# Side-chain changes in an antibody Fv against a glycosyltransferase subunit

This site sets exposed hydrophobic loop residues among charged side chains on helices and strands, so an antibody must cover nonpolar surface without leaving buried polar groups unpaired. The target is dolichyl-diphosphooligosaccharide--protein glycosyltransferase subunit 2 from Flavobacteriaceae, possibly a single domain of it. All structures and outcomes here are computed predictions of the interface, not measurements.

Target sequence: MNLLKFKDWKKKAENLFGENIEDWKFQCPSCKGVQTLKDFKEAKIKDPETKFYFSCIGRWVENKGCKWTLGGLLQIHKTEVINKDGESIPVFEFDNSTVEK

Starting Fv: VH: DVQLQESGPSLVKPSQTLSLTCSVTGDSSKFDFWSWIRKFPGNRLEYMGYVEFDGDTAYNPSLKSRISITRDTSKNQYYLDLNSVTTEDTATYYCANDYNGYWGQGTLVTVSA VL: DIVLTQSPATLSVTPGNSVSLSCRASQSQDEFLHWYQQKSHESPRLLIKAASKRASGIPSRFSGSGSGTDFTLSINSVETEDFGMYFCQQNKQDLFTFGGGTKLEIK

The predicted pose of the binder on its target:
Amino acid sequence: MNLLKFKDWKKKAENLFGENIEDWKFQCPSCKGVQTLKDFKEAKIKDPETKFYFSCIGRWVENKGCKWTLGGLLQIHKTEVINKDGESIPVFEFDNSTVEK
Amino acid sequence: DVQLQESGPSLVKPSQTLSLTCSVTGDSSKFDFWSWIRKFPGNRLEYMGYVEFDGDTAYNPSLKSRISITRDTSKNQYYLDLNSVTTEDTATYYCANDYNGYWGQGTLVTVSA
Amino acid sequence: DIVLTQSPATLSVTPGNSVSLSCRASQSQDEFLHWYQQKSHESPRLLIKAASKRASGIPSRFSGSGSGTDFTLSINSVETEDFGMYFCQQNKQDLFTFGGGTKLEIK
């Protein structure tokens, strides 16, 4: 289990994608689909800011992604982010396949 | 650690609603989701559905019109309602924590006239 | 519509011998297949997660292998406490499903 403080996780995302959180790319571990907060907002998904890093967009959008939700299932995820309150949040991995080009 | 205990009636009449409670003690994660699973006579397991930490649910399509899973986070309790039961709903019902893979002890519910 | 087919349905073994239990999926699950043990009058216990990772507290005689559609649970040198039911479970699709189980019994 990879445990990151929120500020270190945020810095990693900013180094990969820039400071706009809507551009941060996450990869679903099941279908390998790449998703962003912008995708969730454009799909009008309820509470998109609490979902885009941990649930696959396919739970709400047909023919895109899959039905996966991370939720810490059996602790098979790779990374958790520790917030200010000490709570550990399971997250999808970043998709860095298009970075550095 | 998390402990789970199912409670509710052991006998339900056909056409009634089966209502069960899962009581959770110990350290529960804010980001867990909680499942109901049943085991029929003959050892067949059926995943009934779950409720997430934010209240979102997912249900087995074969049960979708009859099932409701809800929660009361202030009591650390999770509830199963299964409407319009028949004798085919006779099973041992378990609640489970999906973060750790822990199951309760199970409760046998018999549906009989 | 994921179907998990476990074989054999019953496996008789003398303690000390090794066995392998099969779980086959109707579609690829990648590594998202898990194994549970349920002894008589007990709750199911997670043994193997993500095809090959032992859960906390599980003895090293239990191991899992496979990916995609063919998965195996191996028990090296079966002990008398290992007899009972074994179930595979998938969690790649939106609703989780279980295999029909393998009963491991004393020969």

Numbering is sequential along each chain. Each variant is compared with the parent, the best design at that point.

## 1. Heavy-chain Tyr99 to Asn, light-chain Asp94 to Ser

The result is a large predicted loss. In the parent, Tyr99 of CDR-H3 lies against target Gly72 and Gln75, pairs its backbone with Leu74 and Gln75, and hydrogen-bonds to Glu80. Asp94 of CDR-L3 touches target Lys67. The variant cannot be placed reliably, but Asn plausibly lacks the ring's surface and reach.

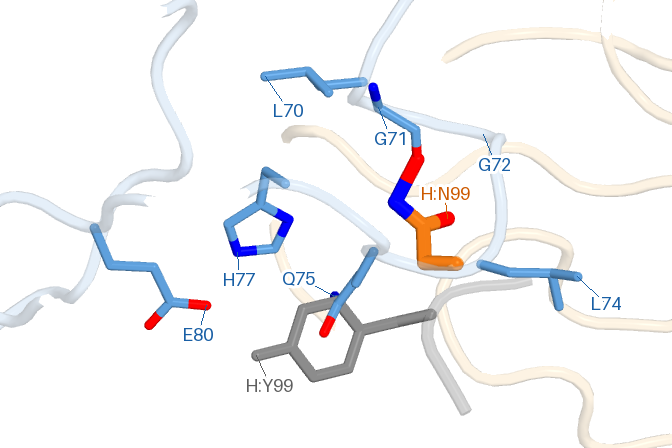
Heavy-chain Tyr99 to Asn near target Gly72, Gln75 and Glu80, with the old side chain gray, the new one orange and target residues blue. The close-ups each come from a single predicted structure, whose polar contacts are dashed; the text follows the consensus of the predictions, so the two can differ.

## 2. Heavy-chain Phe31 to Leu and Tyr99 to Asn

A large loss is predicted. Phe31 of CDR-H1 covers the target strand at Ser88, Ile89 and Pro90. Leu offers less flat surface, but with Tyr99 also replaced and the pose uncertain, its own effect is unknown.

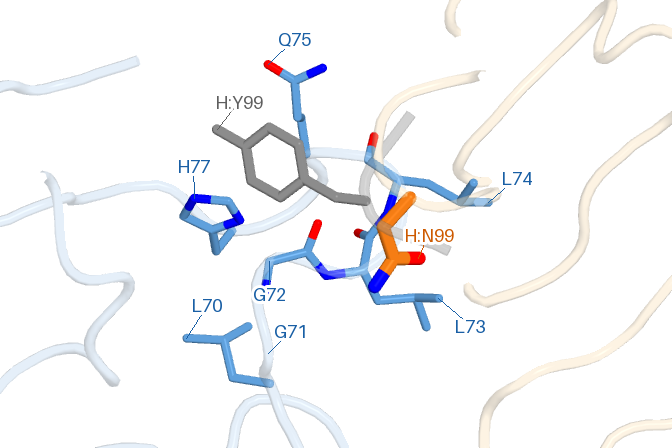
Heavy-chain Tyr99 to Asn, overlaid on the parent's pose, near target Gly72, Leu74 and Gln75.

## 3. Heavy-chain Lys30 to Ser and Phe53 to Leu

This pair gives a large predicted loss. Lys30 of CDR-H1 forms a salt bridge with target Glu87, and Phe53 of CDR-H2 rests against target Phe54. No dependable pose emerges, and losing either the charge or the ring could be responsible.

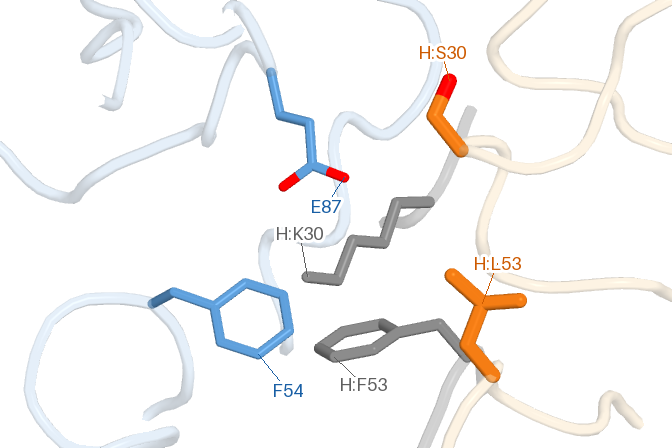
Heavy-chain Lys30 to Ser and Phe53 to Leu, overlaid on the parent's pose, with target Glu87 and Phe54.

## 4. Heavy-chain Phe31 to Glu, light-chain Phe32 to Asn and Asn91 to Asp

The predicted loss is large. Light-chain Phe32 of CDR-L1 covers target Pro29, Ser30, Trp68 and Ile76, while Asn91 of CDR-L3 meets Trp68 and Leu73. The variant's placement is unresolved, but removing aromatic rings and bringing acids to largely nonpolar surfaces is probably costly.

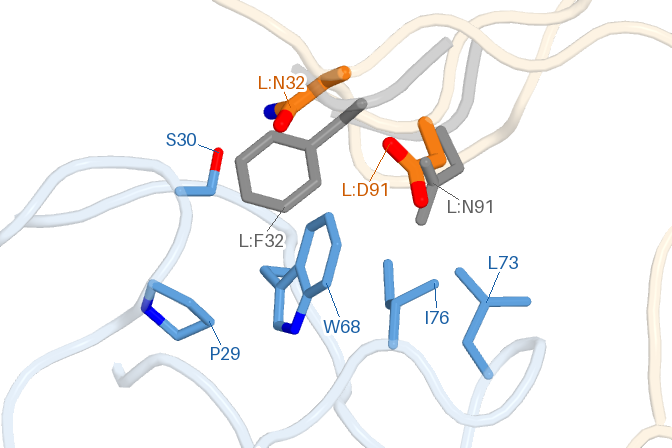
Light-chain Phe32 to Asn and Asn91 to Asp, overlaid on the parent's pose, near target Pro29, Trp68, Leu73 and Ile76.

## 5. Heavy-chain Asp56 to Gly, light-chain Asp30 to Arg

These changes produce a predicted loss. Asp56 of CDR-H2 pairs with target Lys51, a salt bridge Gly cannot make. Asp30 of CDR-L1 only grazes target Ser30. Arg there might repel nearby target Lys32, although the model gives no trustworthy pose.

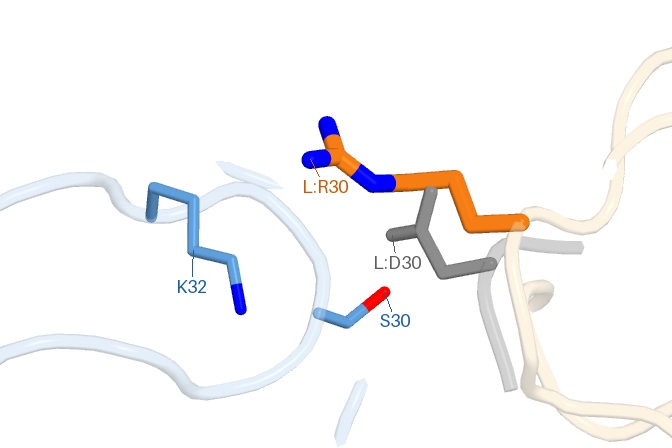
Light-chain Asp30 to Arg, overlaid on the parent's pose, with target Ser30 and Lys32.

## 6. Heavy-chain Phe53 to Met, light-chain Lys92 to Leu

The prediction is a large loss. Met replaces the ring facing target Phe54 with a flexible chain, and Leu removes the charge from a CDR-L3 residue lying against target Ser30. The new contacts cannot be determined.

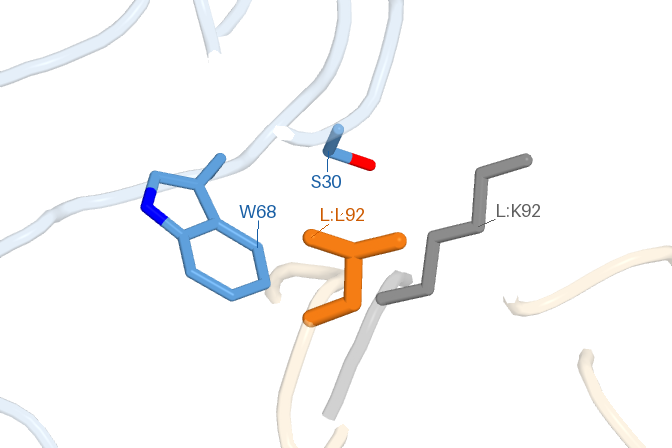
Light-chain Lys92 to Leu, overlaid on the parent's pose, with target Ser30 and Trp68.

## 7. Heavy-chain Phe53 to Asn, light-chain Phe96 to Gln

Here the predicted loss is large. Phe96 of CDR-L3 only brushes target Leu73, and the variant has no settled pose. Leu, Met and Asn at heavy-chain 53 all accompany large losses, suggesting that target Phe54 prefers an aromatic partner, though none is tested alone.

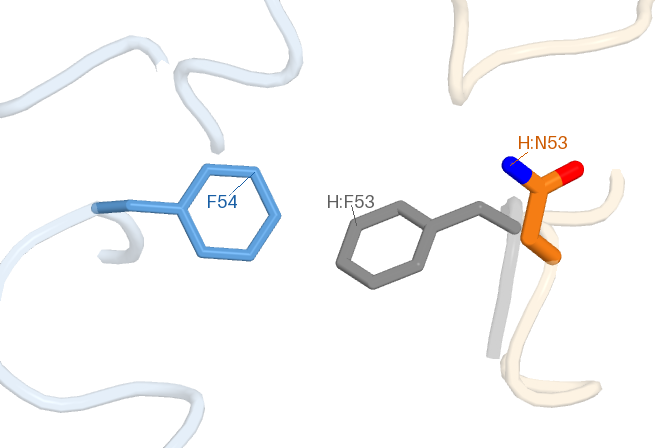
Heavy-chain Phe53 to Asn, overlaid on the parent's pose, beside target Phe54.

## 8. Heavy-chain Tyr99 to Thr, light-chain Asn91 to Val

The variant shows a large predicted loss. Thr keeps a hydroxyl but is probably too short to reach target Glu80 as Tyr does. Val puts a branched, nonpolar group where Asn meets target Trp68 and Leu73. The pose is too uncertain to test either idea.

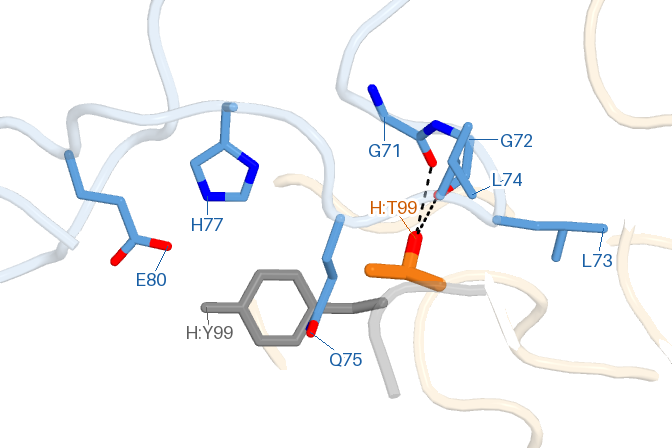
Heavy-chain Tyr99 to Thr near target Gly72, Gln75 and Glu80.

## 9. Heavy-chain Lys30 to Pro, Asp32 to Tyr and Phe33 to Tyr

Together these CDR-H1 changes give a predicted loss. In the parent, Asp32 skims target Gly71, and Phe33 lies on Gly71 and Leu73. Pro cannot keep the salt bridge to target Glu87, and the tyrosines may crowd the loop, but no reliable pose confirms this.

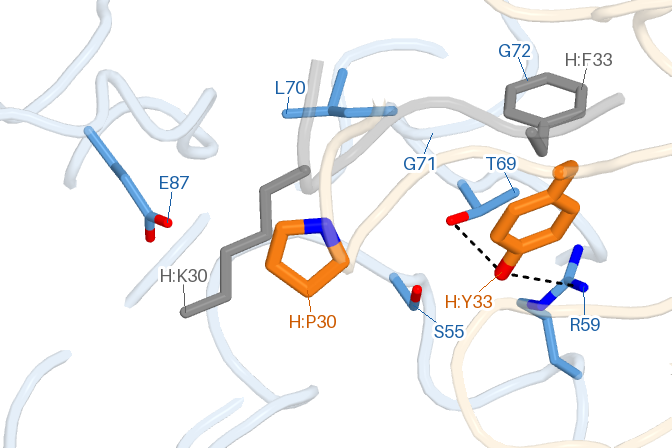
Heavy-chain Phe33 to Tyr and Lys30 to Pro, with target Thr69, Gly71 and Glu87.

## 10. Heavy-chain Tyr99 to Thr, light-chain Ala50 to Val

A large predicted loss follows. Ala50 of CDR-L2 sits against target Ile76, where Val may be too bulky. The placement is again doubtful, and the missing Tyr99 ring could explain the result by itself.

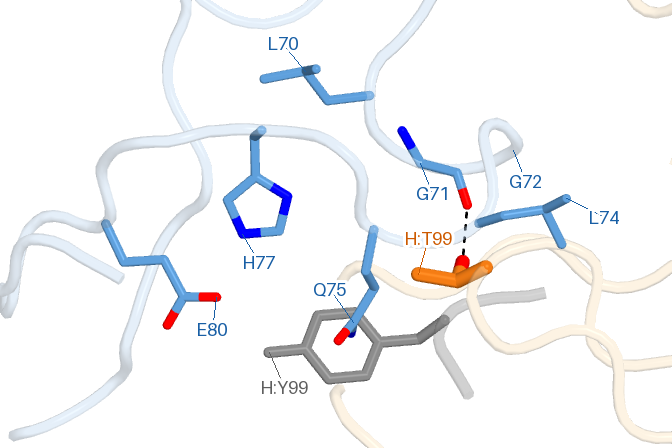
Heavy-chain Tyr99 to Thr near target Leu74, Gln75 and Glu80.

## 11. Heavy-chain Asp98 to Asn, light-chain Asn91 to Ser

This variant gives a predicted gain and becomes the parent. Asn98 of CDR-H3 keeps the backbone hydrogen bond to target Leu74 but loses Asp's contact with Leu73. Ser91 exchanges packing against target Trp68 and Leu73 for a backbone hydrogen bond to Trp68.

Heavy-chain Tyr99 now also leans on target Glu80, and light-chain Lys92 trades packing for a hydrogen bond to the target Ser30 backbone. Heavy-chain Glu52 loses its hydrogen bond to target Thr69. A neutral amide may be cheaper to bury beside the target's leucines, and Ser may fit more easily, but the effects are not separated.

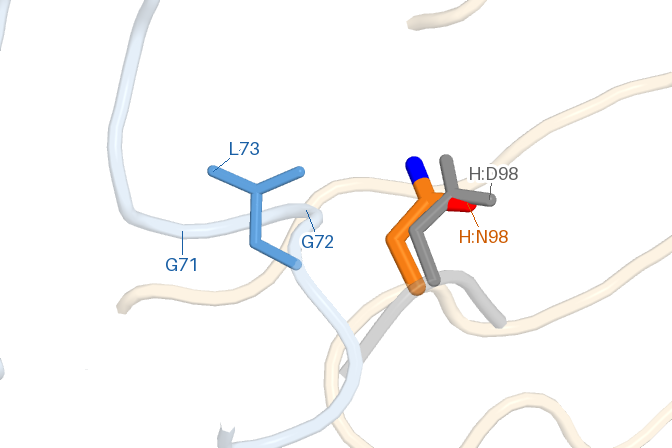
Heavy-chain Asp98 to Asn beside target Gly71, Gly72 and Leu73.

## 12. Heavy-chain Phe33 to Tyr and Asn98 to Leu

The outcome is a predicted loss. Tyr33 adds target Thr69 to the Gly71 contact, and Leu98 preserves the backbone bond to Leu74. Heavy-chain Phe31 picks up target Pro90, while Tyr99 stops packing against Glu80. These contacts do not clearly explain the loss, though extra bulk may shift the loops.

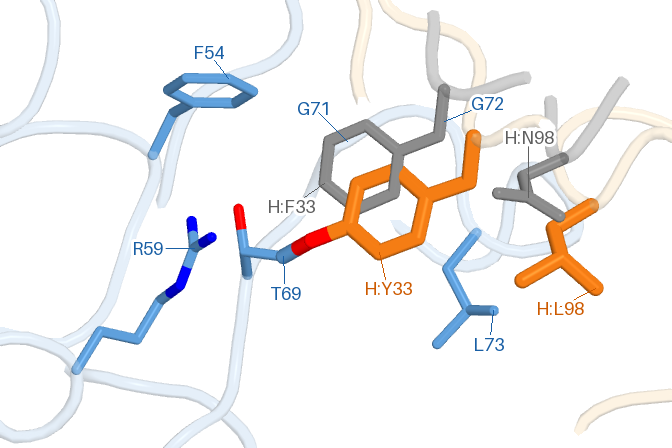
Heavy-chain Phe33 to Tyr and Asn98 to Leu near target Thr69, Gly71 and Leu73.

## 13. Heavy-chain Phe31 to Tyr and Tyr99 to Asn, light-chain Ser91 to Asn

The combination brings a large predicted loss. In this parent, Phe31 meets target Glu87 and Ile89, Tyr99 spans Gln75, His77 and Glu80, and Ser91 bonds through backbone to Trp68. Which of these contacts survive is unknown, because the variant cannot be positioned with confidence.

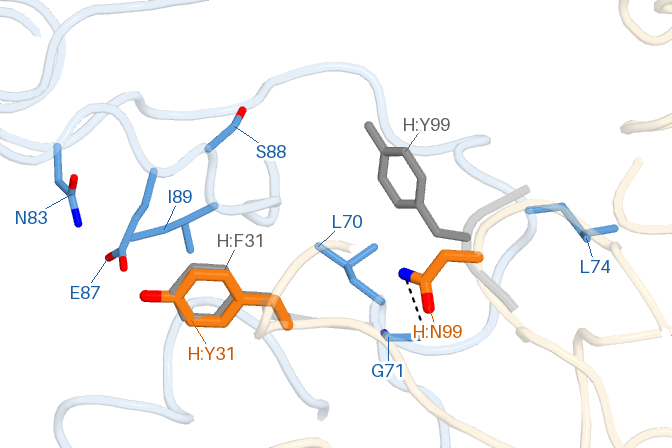
Heavy-chain Tyr99 to Asn and Phe31 to Tyr, with target Leu74, Glu87 and Ile89.

## 14. Heavy-chain Phe31 to Tyr and Tyr99 to Asn

A loss is predicted, though a smaller one than in variant 13. Tyr31 keeps target Ile89 but loses Glu87. Asn99 makes backbone bonds to target Leu74 and Gln75 but loses the ring's packing and the Glu80 hydrogen bond. New contacts from heavy-chain Phe33 to target Phe54 and heavy-chain Asp54 to target Lys51 do not compensate.

Backbone pairing at position 99 therefore seems insufficient. This variant differs from variant 13 only in retaining light-chain Ser91, so the predictions favor Ser over Asn in this background.

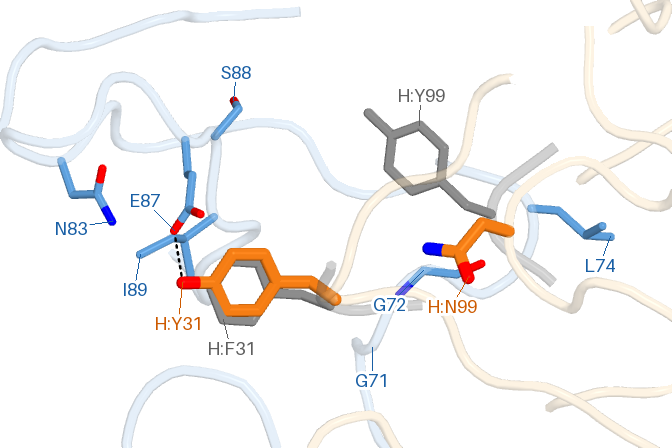
Heavy-chain Tyr99 to Asn and Phe31 to Tyr, with target Gly72, Leu74 and Ile89.

## 15. Heavy-chain Asn98 to Ile and Asn100 to Gln, light-chain Lys49 to Asn

These changes lead to a large predicted loss. Framework Lys49 lies along target Leu74 and Ile76 and hydrogen-bonds to the Leu74 backbone, which the shorter Asn may not reach. Branched Ile could disturb the backbone pairing at position 98, while Asn100 of CDR-H3 is only marginally engaged with target Leu74 and Gln75. An uncertain pose leaves the cause open.

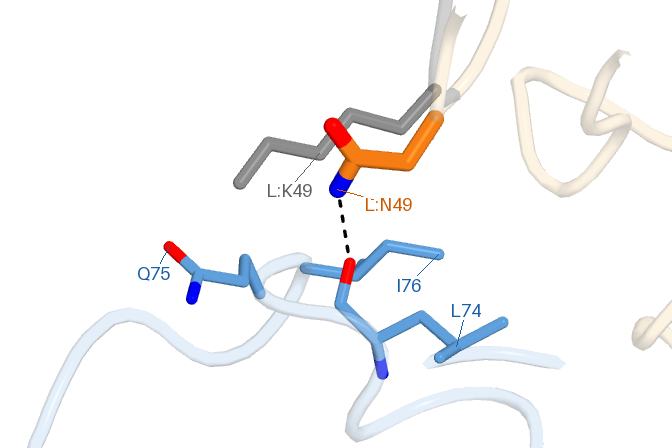
Light-chain Lys49 to Asn beside target Leu74, Gln75 and Ile76.

## 16. Heavy-chain Phe33 to Ser, light-chain Asp30 to Glu

The result is a predicted gain, and both changes are carried forward. Ser33 gives up the contact with target Gly71 and makes no lasting replacement. Glu30 forms a salt bridge with target Lys32, where the shorter Asp only grazed Ser30.

In CDR-H2, Glu52 now packs against and hydrogen-bonds to target Thr69, and Asp54 pairs with Lys51. Removing the ring may let this loop settle closer, consistent with the losses in both Tyr33 variants, although Glu30 could account for the gain.

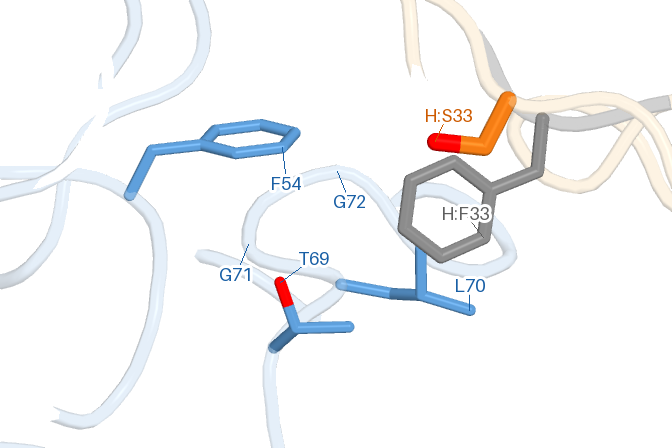
Heavy-chain Phe33 to Ser near target Phe54, Thr69 and Gly71.

## 17. Heavy-chain Ser29 to Lys, Phe31 to Tyr and Asp32 to Arg

A gain is predicted, and this CDR-H1 variant becomes the parent. Lys29 loses Ser's faint contact with target Ser88, and Tyr31 retains Phe's contacts with Glu87 and Ile89. Arg32 lightly touches target Gly71, Ser88 and Pro90, where Asp had no consistent partner.

The contacts explain little. Added positive charge may suit the region around target Glu87, but no new salt bridge appears. Tyr31 also occurs in variants 13 and 14, suggesting that their losses owe more to the other changes.

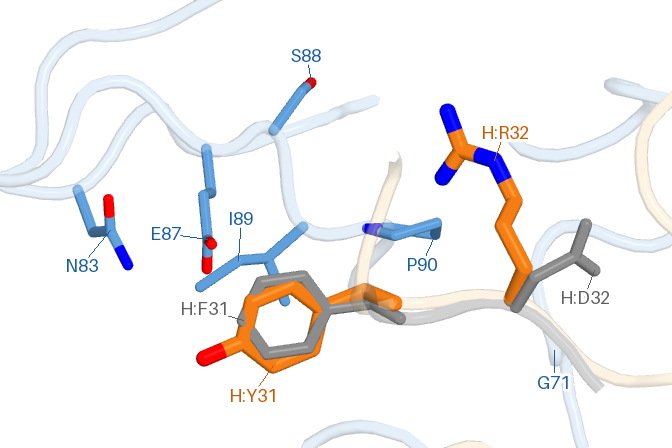
Heavy-chain Phe31 to Tyr and Asp32 to Arg near target Glu87, Ser88, Ile89 and Pro90.

## 18. Heavy-chain Glu52 to Ala, light-chain Asp94 to Ser

This pair yields a predicted loss. Glu52 forms a salt bridge with target Arg59, hydrogen-bonds to Thr69 and rests against Phe54 and Thr69, whereas Ala merely brushes Arg59. Ser94 contacts target Lys67, where Asp had no stable partner in this parent.

Heavy-chain Ser33 and Asn98 gain contacts around target Gly71 and Gly72, while Tyr99 loses Gly72. The missing Glu52 network is the likeliest cause, though it is not isolated.

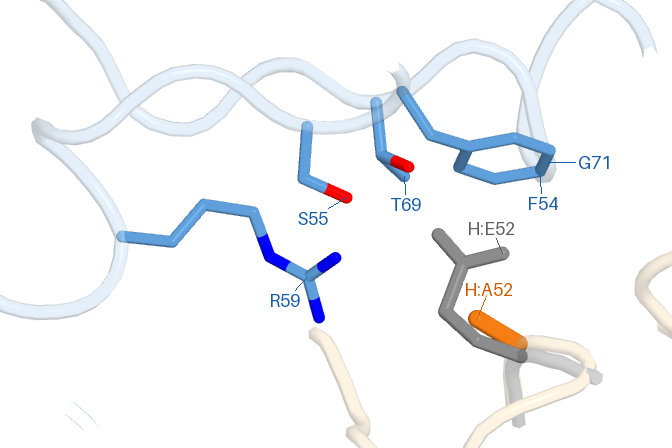
Heavy-chain Glu52 to Ala near target Phe54, Arg59 and Thr69.

## What the predictions favor

Variant 17 is the best design overall, a large predicted gain over the start, with an interface modelled at moderate confidence. It carries heavy-chain Lys29, Tyr31, Arg32, Ser33 and Asn98, and light-chain Glu30 and Ser91.

Final Fv: VH: DVQLQESGPSLVKPSQTLSLTCSVTGDSKKYRSWSWIRKFPGNRLEYMGYVEFDGDTAYNPSLKSRISITRDTSKNQYYLDLNSVTTEDTATYYCANNYNGYWGQGTLVTVSA VL: DIVLTQSPATLSVTPGNSVSLSCRASQSQEEFLHWYQQKSHESPRLLIKAASKRASGIPSRFSGSGSGTDFTLSINSVETEDFGMYFCQQSKQDLFTFGGGTKLEIK

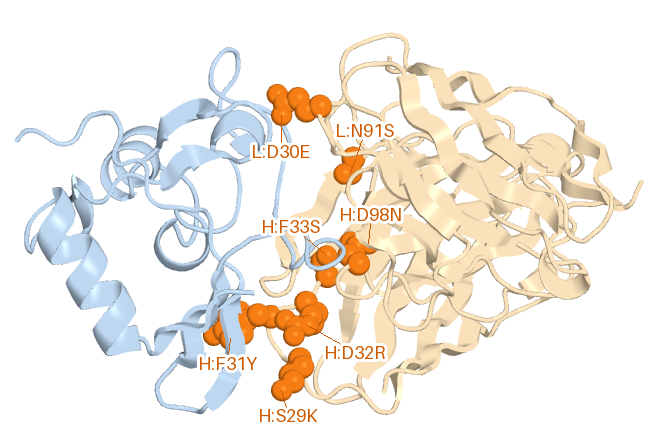
The final complex, with the target pale blue, the binder pale orange and side chains that differ from the start as orange spheres.

At the target loop from Gly71 to His77, the predictions favor backbone pairing through heavy-chain 98 and 99, with neutral Asn at 98 and Tyr at 99 reaching target Glu80. Light-chain His34, Leu46, Lys49 and Phe96 cover the loop's leucines. Aromatic rings suit heavy-chain 31 against target Ile89, heavy-chain 53 against Phe54, and light-chain 32 against Pro29, Trp68 and Ile76. Small Ser is favored at light-chain 91 and accommodated at heavy-chain 33.

Around this core, the models favor acids facing the target's basic residues: heavy-chain Glu52 at Arg59, heavy-chain Asp54 at Lys51 and light-chain Glu30 at Lys32. They argue against shortening heavy-chain Tyr99 or Glu52, removing the favored rings, adding bulk at heavy-chain 33 or 98, and placing positive charge at light-chain 30. Because every variant combines changes, most of these preferences remain inferences.